Researcher: A phenylalanine sits in the site we are discussing, in a target loop rich in histidine and proline. It is a broad aromatic face with positively charged residues nearby. The target is an exonuclease domain-containing protein from a therian mammal, perhaps one domain of a longer chain.
Target sequence: LAGRTEKGKKMVALDCEMVGTGPKGHTSSLARCSIVSYSGDILYDEYIRPPCKIVDYRTKWSGIKKEHMINATPFKVARREILKILLGKIVVGHAIHNDFKALHYFHPKPLTRDTSRIPILNSRAGFPENESISLKRLTKQLLQQDIQVSGGHSSVEDAKATMDLYKLVEVEWEQQLARSPPSQE
Starting binder: MSEEEFDKLIDVNGKIIEFLEENGIDIDPSEVEYDLNALSLFYVIAEKLTQENREKLLKVLEQ

Here is the predicted structure of the unmutated complex.
């Protein structure tokens, strides 16, 4: 549990891919989850079998195919493993509320970092501060990297990009959060 | 935190979100302010809640 550096011990990035379940495939259910360390090492990367029937694999965006589900970890088991990793850590993600909903989990707000809601990240990329900008667009503008190029999204690729984006603003943003309480900005 | 406490924590979290989804209540978890003490209190209440106490609690919350 004790890392050698405070950052390496306490911060991870998370990204999930979802498939369609429920009536007409409209419910989003977890089918892959990737977690990377601050340094970008893969801490978790598993395909996950939802507890209900998959109606729409959403493969064009999710990258999830039927063969991935053959040996996928059952949702209940995967969820426990994932949440055990997340507990007590600062978790970085992009529009991360969707990932937490898919995990059936509320992560404490003081330990959550959402790259879709960091105004200085947007402004550095040349986007409006109050707008939710896609991970692909932020990554292209700020890191000069193309992600999600073919075959659907990769949650490992996306989690790494999310951590790299956060690092660009980490010192400034963490200082702002620590001065609390946040003003009505 | 013990393994038993962790398992209870994640089980309660899951039940709350399932309830919200089943009832069409859309809450952004990232906007919910809470801390571990509030979550611990929720555990204690959930374990001790009876039908009788549930109705009393609802009356308090309605104020």
């Amino acid at each position: 549990l004790a890392g050698r550096t405070e950052k390496g011990k306490k911060m991870v990035a998370l990204d999930c891919e979802m498939v369609g379940t429920g009536p007409k495939g409209h419910t989003s259910s977890l089918a892959r989850c990737s977690i990377v360390s601050y340094s970008g090492d893969i801490l978790y990367d598993e395909y996950i079998r939802p507890p209900c029937k998959i109606v729409d694999y959403r493969t064009k965006w999710s990258g999830i195919k039927k063969e991935h589900m053959i040996n996928a970890t059952p949702f209940k088991v995967a969820r426990r493993e994932i949440l055990k990793i997340l507990l007590g850590k600062i978790v970085v993600g992009h529009a991360i509320h969707n990932d937490f909903k898919a995990l059936h989990y509320f992560h404490p707000k003081p330990l959550t970092r959402d790259t879709s809601r960091i105004p200085i990240l947007n402004s550095r990329a040349g986007f409006p501060e109050n707008e939710s900008i896609s991970l692909k667009r932020l990554t292209k503008q700020l890191l000069q990297q193309d992600i999600q190029v073919s075959g659907g999204h990769s949650s490992v690729e996306d989690a790494k990009a999310t951590m790299d984006l956060y690092k660009l603003v980490e010192v400034e943003w963490e200082q702002q959060l620590a001065r609390s309480p946040p003003s009505q900005e | 935190m013990s393994e038993e406490e962790f398992d209870k924590l994640i089980d309660v979290n899951g039940k709350i979100i399932e309830f919200l989804e089943e009832n069409g209540i859309d809450i952004d978890p990232s906007e919910v302010e809470y801390d571990l003490n509030a979550l611990s209190l929720f555990y204690v209440i959930a374990e001790k809640l009876t039908q009788e106490n549930r109705e009393k609690l609802l009356k308090v919350l309605e104020q």

Modeller: That phenylalanine is Phe106. Everything we say about poses and binding comes from computation; none of it has been measured. The starting binder, which is the first parent, has no pose the prediction commits to.

Researcher: Then the first edit is Asp7Gln, in the binder's first helix. With no settled pose, I can't say what Asp7 touches. Which direction does the affinity for the target move?

Modeller: Downward, by prediction, so the parent stays as it is. Gln7 has no dependable pose either, so contacts can't explain the drop. One inference is that losing a negative charge hurts near a site rich in arginine and lysine.

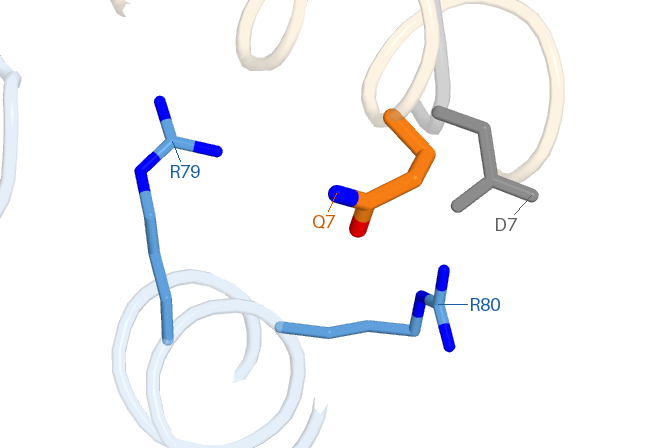
Close-up of Asp7Gln, with target residues Arg79 and Arg80 drawn; the old side chain is gray, the new one orange and the target's residues blue. Dashes in these pictures mark polar contacts in a single prediction; some don't hold up in repeat predictions, and the text doesn't count them.

Researcher: The next step is Ile17Ala, further along the same helix. Ile17's contacts are equally unknown. Does this edit give the binder better affinity for the target than the parent has?

Modeller: Yes, far better predicted affinity, and Ala17 is carried forward. The new parent has a confident pose, with Ala17 against the target's His104 and Phe106. Perhaps the smaller side chain lets the helix sit close to those rings, though there is no earlier pose to compare.

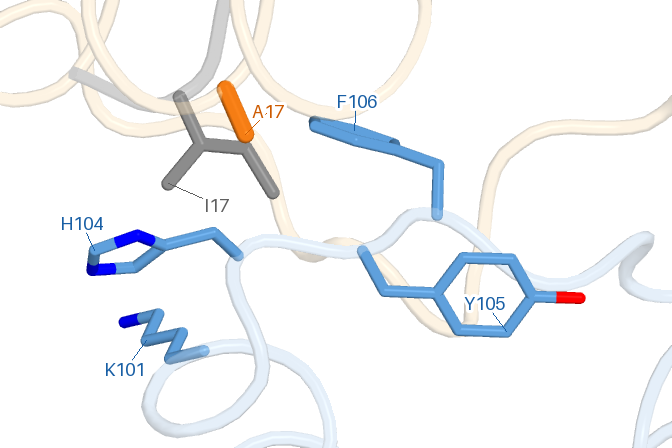
Close-up of Ile17Ala, with target residues Lys101, His104, Tyr105 and Phe106 drawn.

Researcher: Now I can name contacts. Binder Ile10, in the first helix, lies against the target's Arg80 and Leu83, and its backbone hydrogen-bonds to Arg79. Should I prioritize Ile10Ser when choosing which binders to make?

Modeller: No, deprioritize it; predicted binding falls a long way, and the parent keeps Ile10. Ser10 holds the backbone bond to Arg79 but loses the side-chain contact with Arg80 and Leu83. A small polar group probably can't replace that greasy surface.

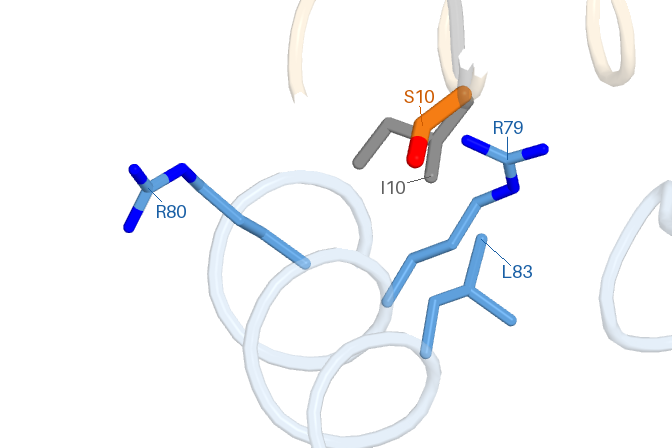
Close-up of Ile10Ser, with target residues Arg79, Arg80 and Leu83 drawn.

Researcher: What about a longer side chain at the same place, Ile10Gln? Ile10 still has the contacts I just listed. Would this edit likely compromise the binder's hold on the target?

Modeller: Yes, severely, according to the prediction, so Ile10 stays in the parent. With Gln10 the pose is no longer trustworthy, and no new contacts can be read. Glutamine has more length than serine but is still polar, which suggests that this spot needs a hydrophobic side chain.

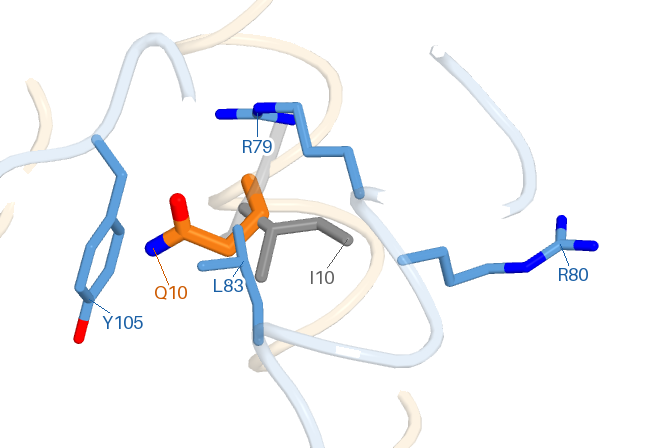
Close-up of Ile10Gln, with target residues Arg79, Arg80, Leu83 and Tyr105 drawn.

Researcher: This step pairs Asn13Gln with Pro29Thr. Asn13, in the first helix, rests on the target's Tyr105 and Phe106, and its side chain bonds to the backbone of Phe106. Pro29, in the binder's loop, lies against His97, Phe100, Lys101 and Phe106, and shares a backbone-to-backbone bond with His107. If the pair were the only difference from the parent, would binding remain the same?

Modeller: No, it would increase greatly, by prediction. Both edits join the parent. Gln13 repeats Asn13's contacts. Thr29 gives up its packing against His97 but bonds to that residue's backbone, and keeps Pro29's other contacts. Elsewhere, Ile16 and Leu41 now reach Phe106 and Leu36 reaches Pro108, while Glu18 loses its bond to His104. Threonine's hydroxyl, which proline lacks, may help, but this step can't divide the credit.

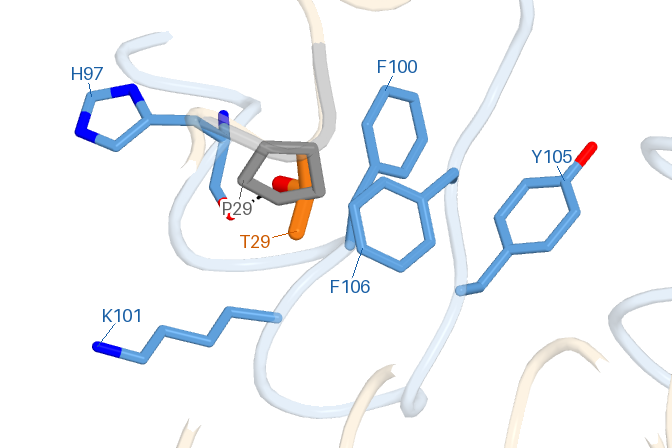
Close-up of Pro29Thr, with target residues His97, Phe100, Lys101, Tyr105 and Phe106 drawn.

Researcher: Next is Val44Glu, in the binder's second helix. Val44 has no steady contact with the target. How would you characterise the binding outcome?

Modeller: Strongly impaired binding, as modelled; Val44 stays. Glu44 doesn't touch the target either, so direct contacts don't explain the loss. Farther away, Phe6 loses Arg80, and Asp28 and Thr29 lose their contacts with His97. A charge replacing a greasy side chain may disturb the binder itself, but that is a guess.

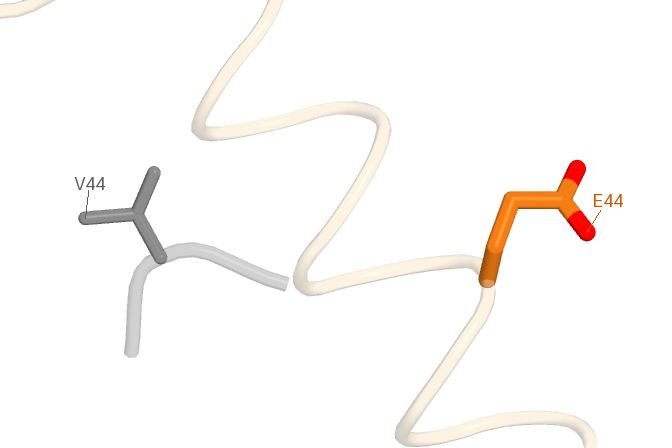
Close-up of Val44Glu, with the old binder laid onto the new pose; no target residue is close enough to be drawn.

Researcher: This step combines Glu3Asp and Gln13Asn, both in the first helix. Glu3 forms salt bridges with the target's Arg80 and Lys84; Gln13 rests on Tyr105 and Phe106 and bonds to the latter's backbone. Which direction does affinity move?

Modeller: Sharply downward in the prediction, so neither edit is kept. Asp3 and Asn13 both repeat the old contacts, yet the whole pose shifts. Glu21 gains a salt bridge to Lys101, while Met1 loses Leu87 and Leu20 loses Phe106. Both new side chains are shorter, which may matter, but the pair can't show which one does the harm.

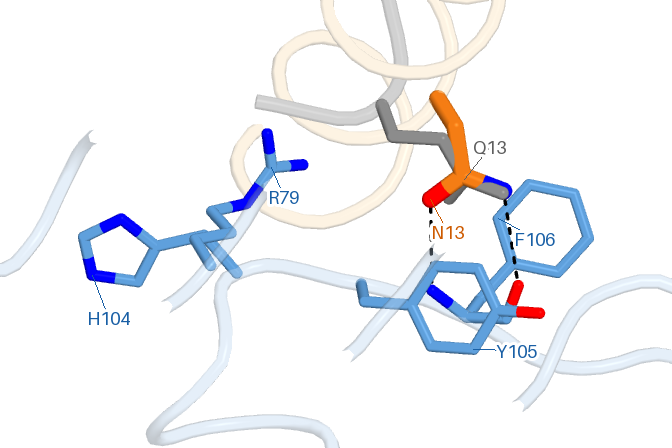
Close-up of Gln13Asn, with target residues Arg79, His104, Tyr105 and Phe106 drawn.

Researcher: Then take Gln13Asn alone, starting from those same Gln13 contacts with Tyr105 and Phe106. Does it give better affinity than the parent has?

Modeller: No, much poorer predicted affinity, and Gln13 remains. Asn13 again makes the same local contacts, but the pose shifts: Ile16 loses Phe106, Ala17 loses His104 and Asp28 loses His97. The shorter side chain may seat the helix differently. In this parent, at least, glutamine's extra length seems to matter.

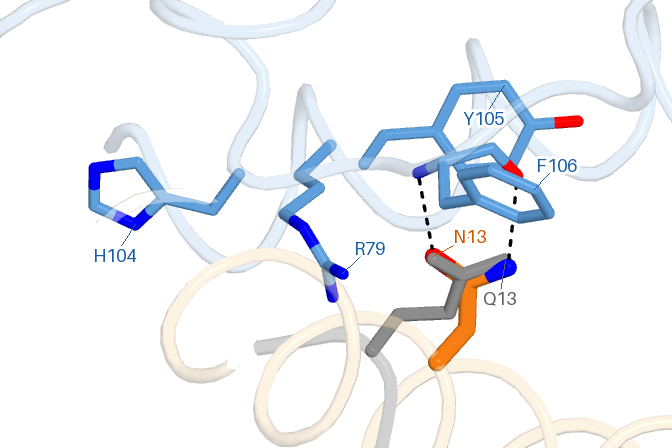
Close-up of Gln13Asn as a single edit, with target residues Arg79, His104, Tyr105 and Phe106 drawn.

Researcher: The next pair is Glu3Asp with Thr29Pro. Glu3 bridges Arg80 and Lys84. Thr29 bonds to the backbone of His97, lies against Phe100, Lys101 and Phe106, and pairs backbone to backbone with His107. Should I prioritize this pair?

Modeller: No, deprioritize it; predicted binding falls heavily, and the parent is unchanged. Asp3 keeps only the Lys84 bridge. Pro29 packs against His97 again but can't make the side-chain bond to its backbone. Ser30 also loses Arg117, and Leu36 loses Pro108. Either edit could be responsible, through a shorter acid or a missing hydroxyl.

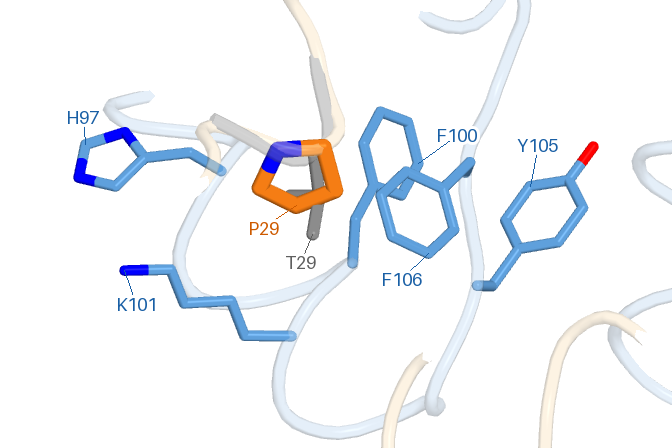
Close-up of Thr29Pro, with target residues His97, Phe100, Lys101, Tyr105 and Phe106 drawn.

Researcher: Glu33Pro is also in the binder's loop. Glu33 lies against the target's Pro110 and Pro182. Would this edit likely compromise the hold?

Modeller: Yes, badly, by prediction, so Glu33 stays. Pro33 makes only faint contact with Pro108, Lys109 and Pro110. Asp28 loses both His97 and its salt bridge to Arg117, and Phe6 loses Arg80. Proline's rigidity may disturb the loop around it.

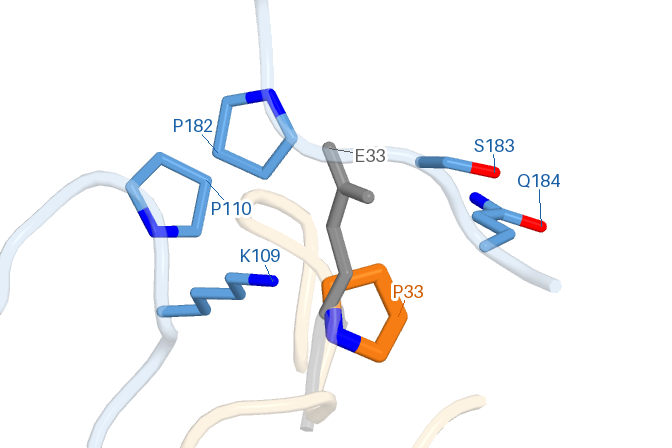
Close-up of Glu33Pro, with target residues Lys109, Pro110, Pro182, Ser183 and Gln184 drawn.

Researcher: This step joins Ile10Val and Glu21Asn, both in the first helix. Ile10 covers Arg80 and Leu83, with its backbone bonded to Arg79; Glu21 has only a glancing contact with Thr27. If these were the only differences, would binding remain the same?

Modeller: No, it would decrease greatly, the prediction says, and both edits are dropped. Val10 keeps Leu83 and the backbone bond but loses Arg80. Asn21 lightly touches Lys101 and His104. Thr29 also loses Phe100 and Lys101. Valine's smaller surface could contribute, but the pair doesn't isolate it.

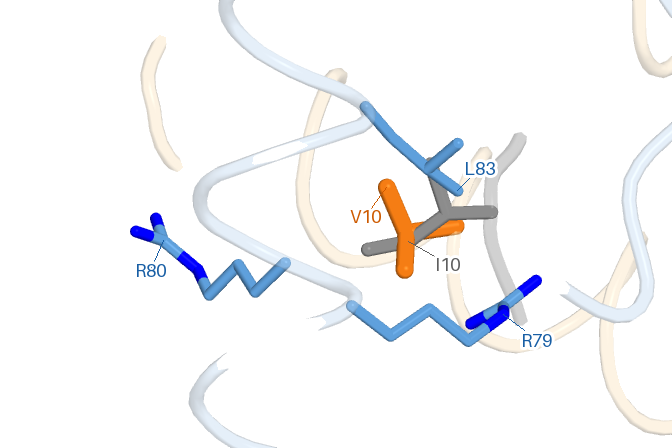
Close-up of Ile10Val, with target residues Arg79, Arg80 and Leu83 drawn.

Researcher: Now Glu18Asp, in the first helix, where Glu18 just grazes the target's His104. Characterise the binding outcome.

Modeller: Essentially unchanged binding, as predicted; the parent keeps Glu18. Asp18 grazes His104 in the same way. The charge is the same and the contact slight, so little seems to depend on the length here.

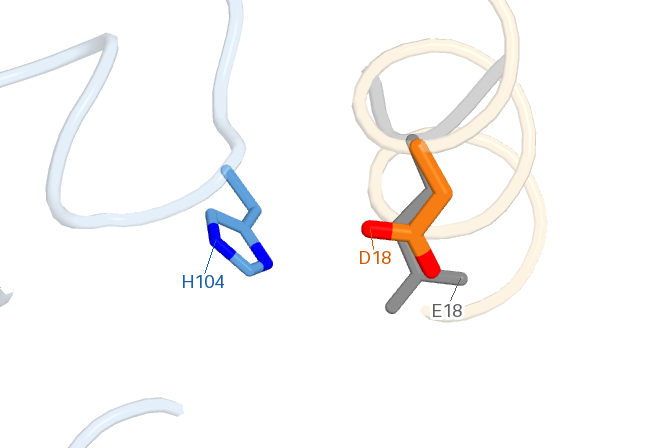
Close-up of Glu18Asp, with target residue His104 drawn.

Researcher: Next come Ile27Trp and Leu36Ile, both in the loop. Ile27 touches Phe106 only lightly, while Leu36 rests on Leu87 and Pro108. Which direction does affinity move?

Modeller: Far downward, by prediction, so both originals stay. Trp27 gains fuller contact with Lys101 and Phe106, but Ile36 has no steady hold on the target. Thr29 also loses its bond to His97 and its contact with Phe100. The larger aromatic ring may crowd the loop, though the Leu36 edit could be equally to blame.

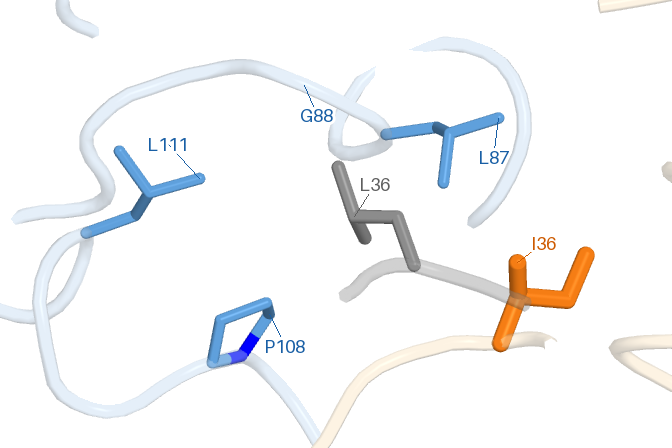
Close-up of Leu36Ile, with target residues Leu87, Gly88, Pro108 and Leu111 drawn.

Researcher: Then Val32Gln. Loop residue Val32 lies against Phe106 and pairs backbone to backbone with Lys109. Does the edit give better affinity than the parent has?

Modeller: No, much poorer predicted affinity, and Val32 stays. Gln32 leaves Phe106, loses the backbone pairing and only brushes Lys109. A polar side chain is probably a poor match for that aromatic face.

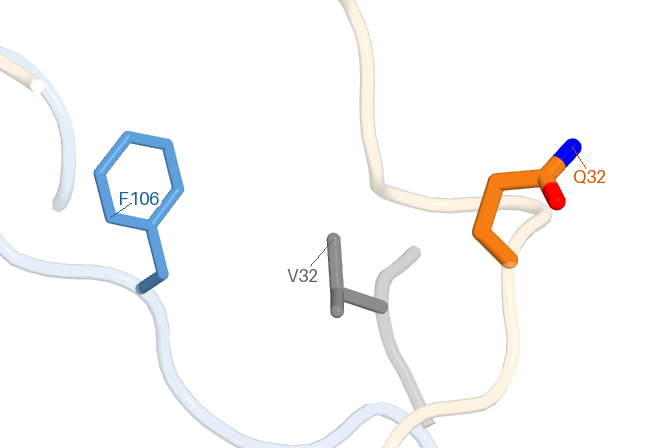
Close-up of Val32Gln, with target residue Phe106 drawn.

Researcher: Met1Leu is at the binder's very start, where Met1 rests on Leu87. Should I prioritize it?

Modeller: No, deprioritize it; predicted binding drops sharply, and Met1 is retained. Leu1 barely reaches Leu87, and the pose shifts. Asp28 loses His97 and Arg117, although Ala17 gains Phe106. Both side chains are hydrophobic, so polarity isn't the explanation; the different shape may be.

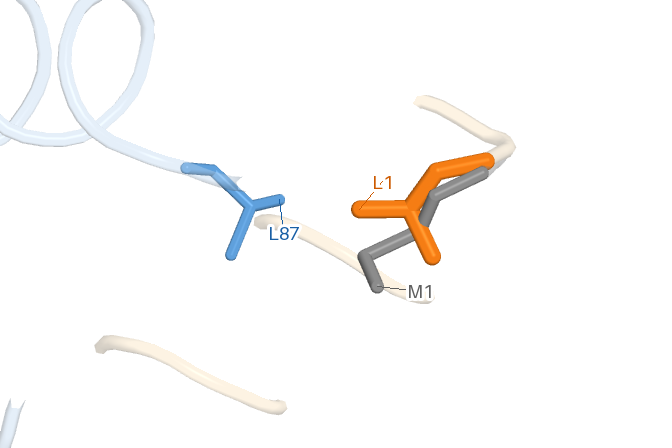
Close-up of Met1Leu, with target residue Leu87 drawn.

Researcher: This step pairs Phe6Tyr with Ile16Met in the first helix. Phe6 lies across Arg80, Leu83, Lys84 and Leu87; Ile16 rests on Phe106. Would the pair likely compromise the hold?

Modeller: Yes, greatly, in the prediction, so neither is carried forward. Tyr6 keeps every Phe6 contact and adds side-chain bonds to the backbones of Arg80 and Lys84. Met16 has only a weak touch on Phe106, and Thr29 loses Phe100, Lys101 and its pairing with His107. The added hydroxyl may suit this greasy patch poorly, but the two effects can't be separated.

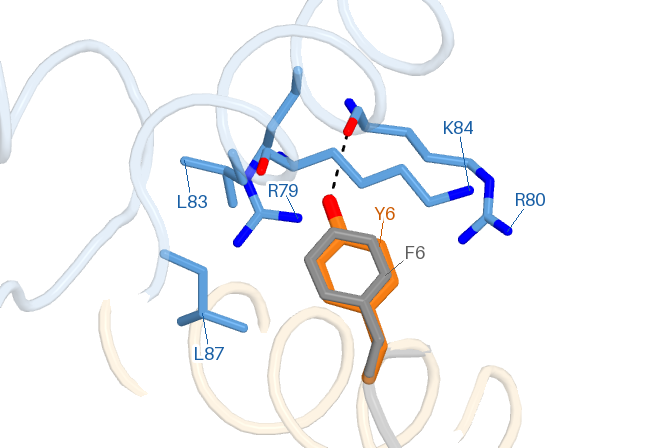
Close-up of Phe6Tyr, with target residues Arg79, Arg80, Leu83, Lys84 and Leu87 drawn.

Researcher: And Ile27Ala alone, given Ile27's light touch on Phe106? If it were the only difference, would binding remain the same?

Modeller: No, it would decrease greatly, by prediction, and Ile27 stays. Ala27 has no steady target contact. Leu20 loses Phe106, Asp28 loses Arg117 and Phe6 loses Arg80. The smaller side chain may leave the loop less well supported.

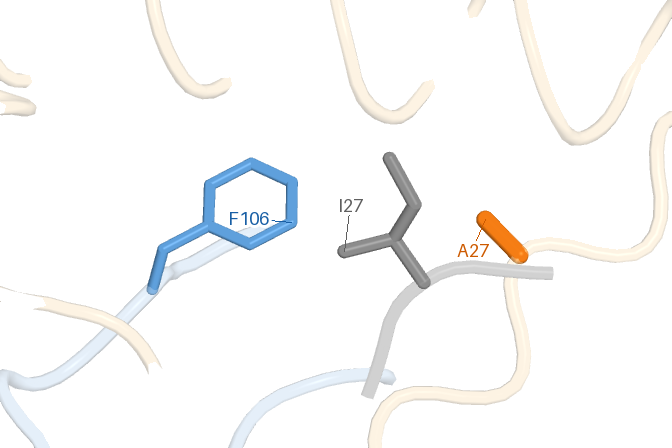
Close-up of Ile27Ala, with target residue Phe106 drawn.

Researcher: So which design is best overall?

Modeller: The parent carrying Ile17Ala, Asn13Gln and Pro29Thr. Its pose is confident, and its predicted binding is far better than the starting binder's.
Best design: MSEEEFDKLIDVQGKIAEFLEENGIDIDTSEVEYDLNALSLFYVIAEKLTQENREKLLKVLEQ

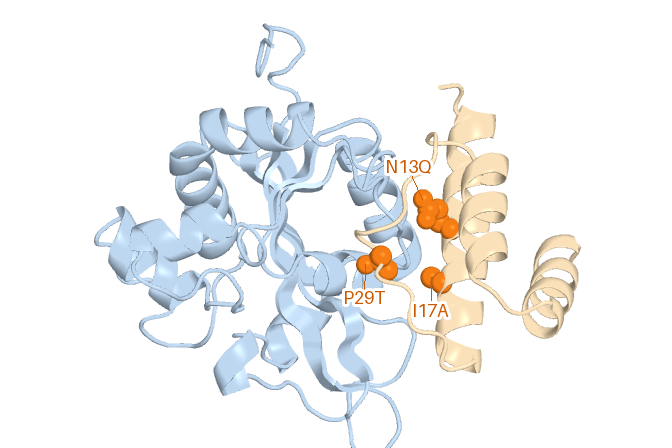
The whole complex, with the target pale blue, the binder pale orange and the side chains that differ from the start shown as orange spheres.

Researcher: What does this target want from a binder?

Modeller: The predictions favor a hydrophobic cluster around Phe106, built from Ile16, Leu20, Val32, Tyr34, Leu41 and Ile45, with Gln13 bonding to its backbone. Avoid a polar side chain at 32 and the shorter asparagine at 13. Ala17 fits beside His104, where the starting isoleucine fared far worse.

Along Arg80, Leu83 and Leu87, they favor Met1, Phe6, Ile10 and Leu36. Serine and glutamine both fail at 10; the doubts about valine there, tyrosine at 6 and isoleucine at 36 come from paired edits.

Acids suit the positive charges: Glu3 and Asp7 face Arg80, with Glu3 also reaching Lys84, while Asp28 and Glu31 meet Arg117. In the loop, keep Ile27 and Glu33, and prefer Thr29, though its benefit was never isolated. Finally, don't treat a residue without target contacts as free to change: a charge at 44 is predicted to be costly.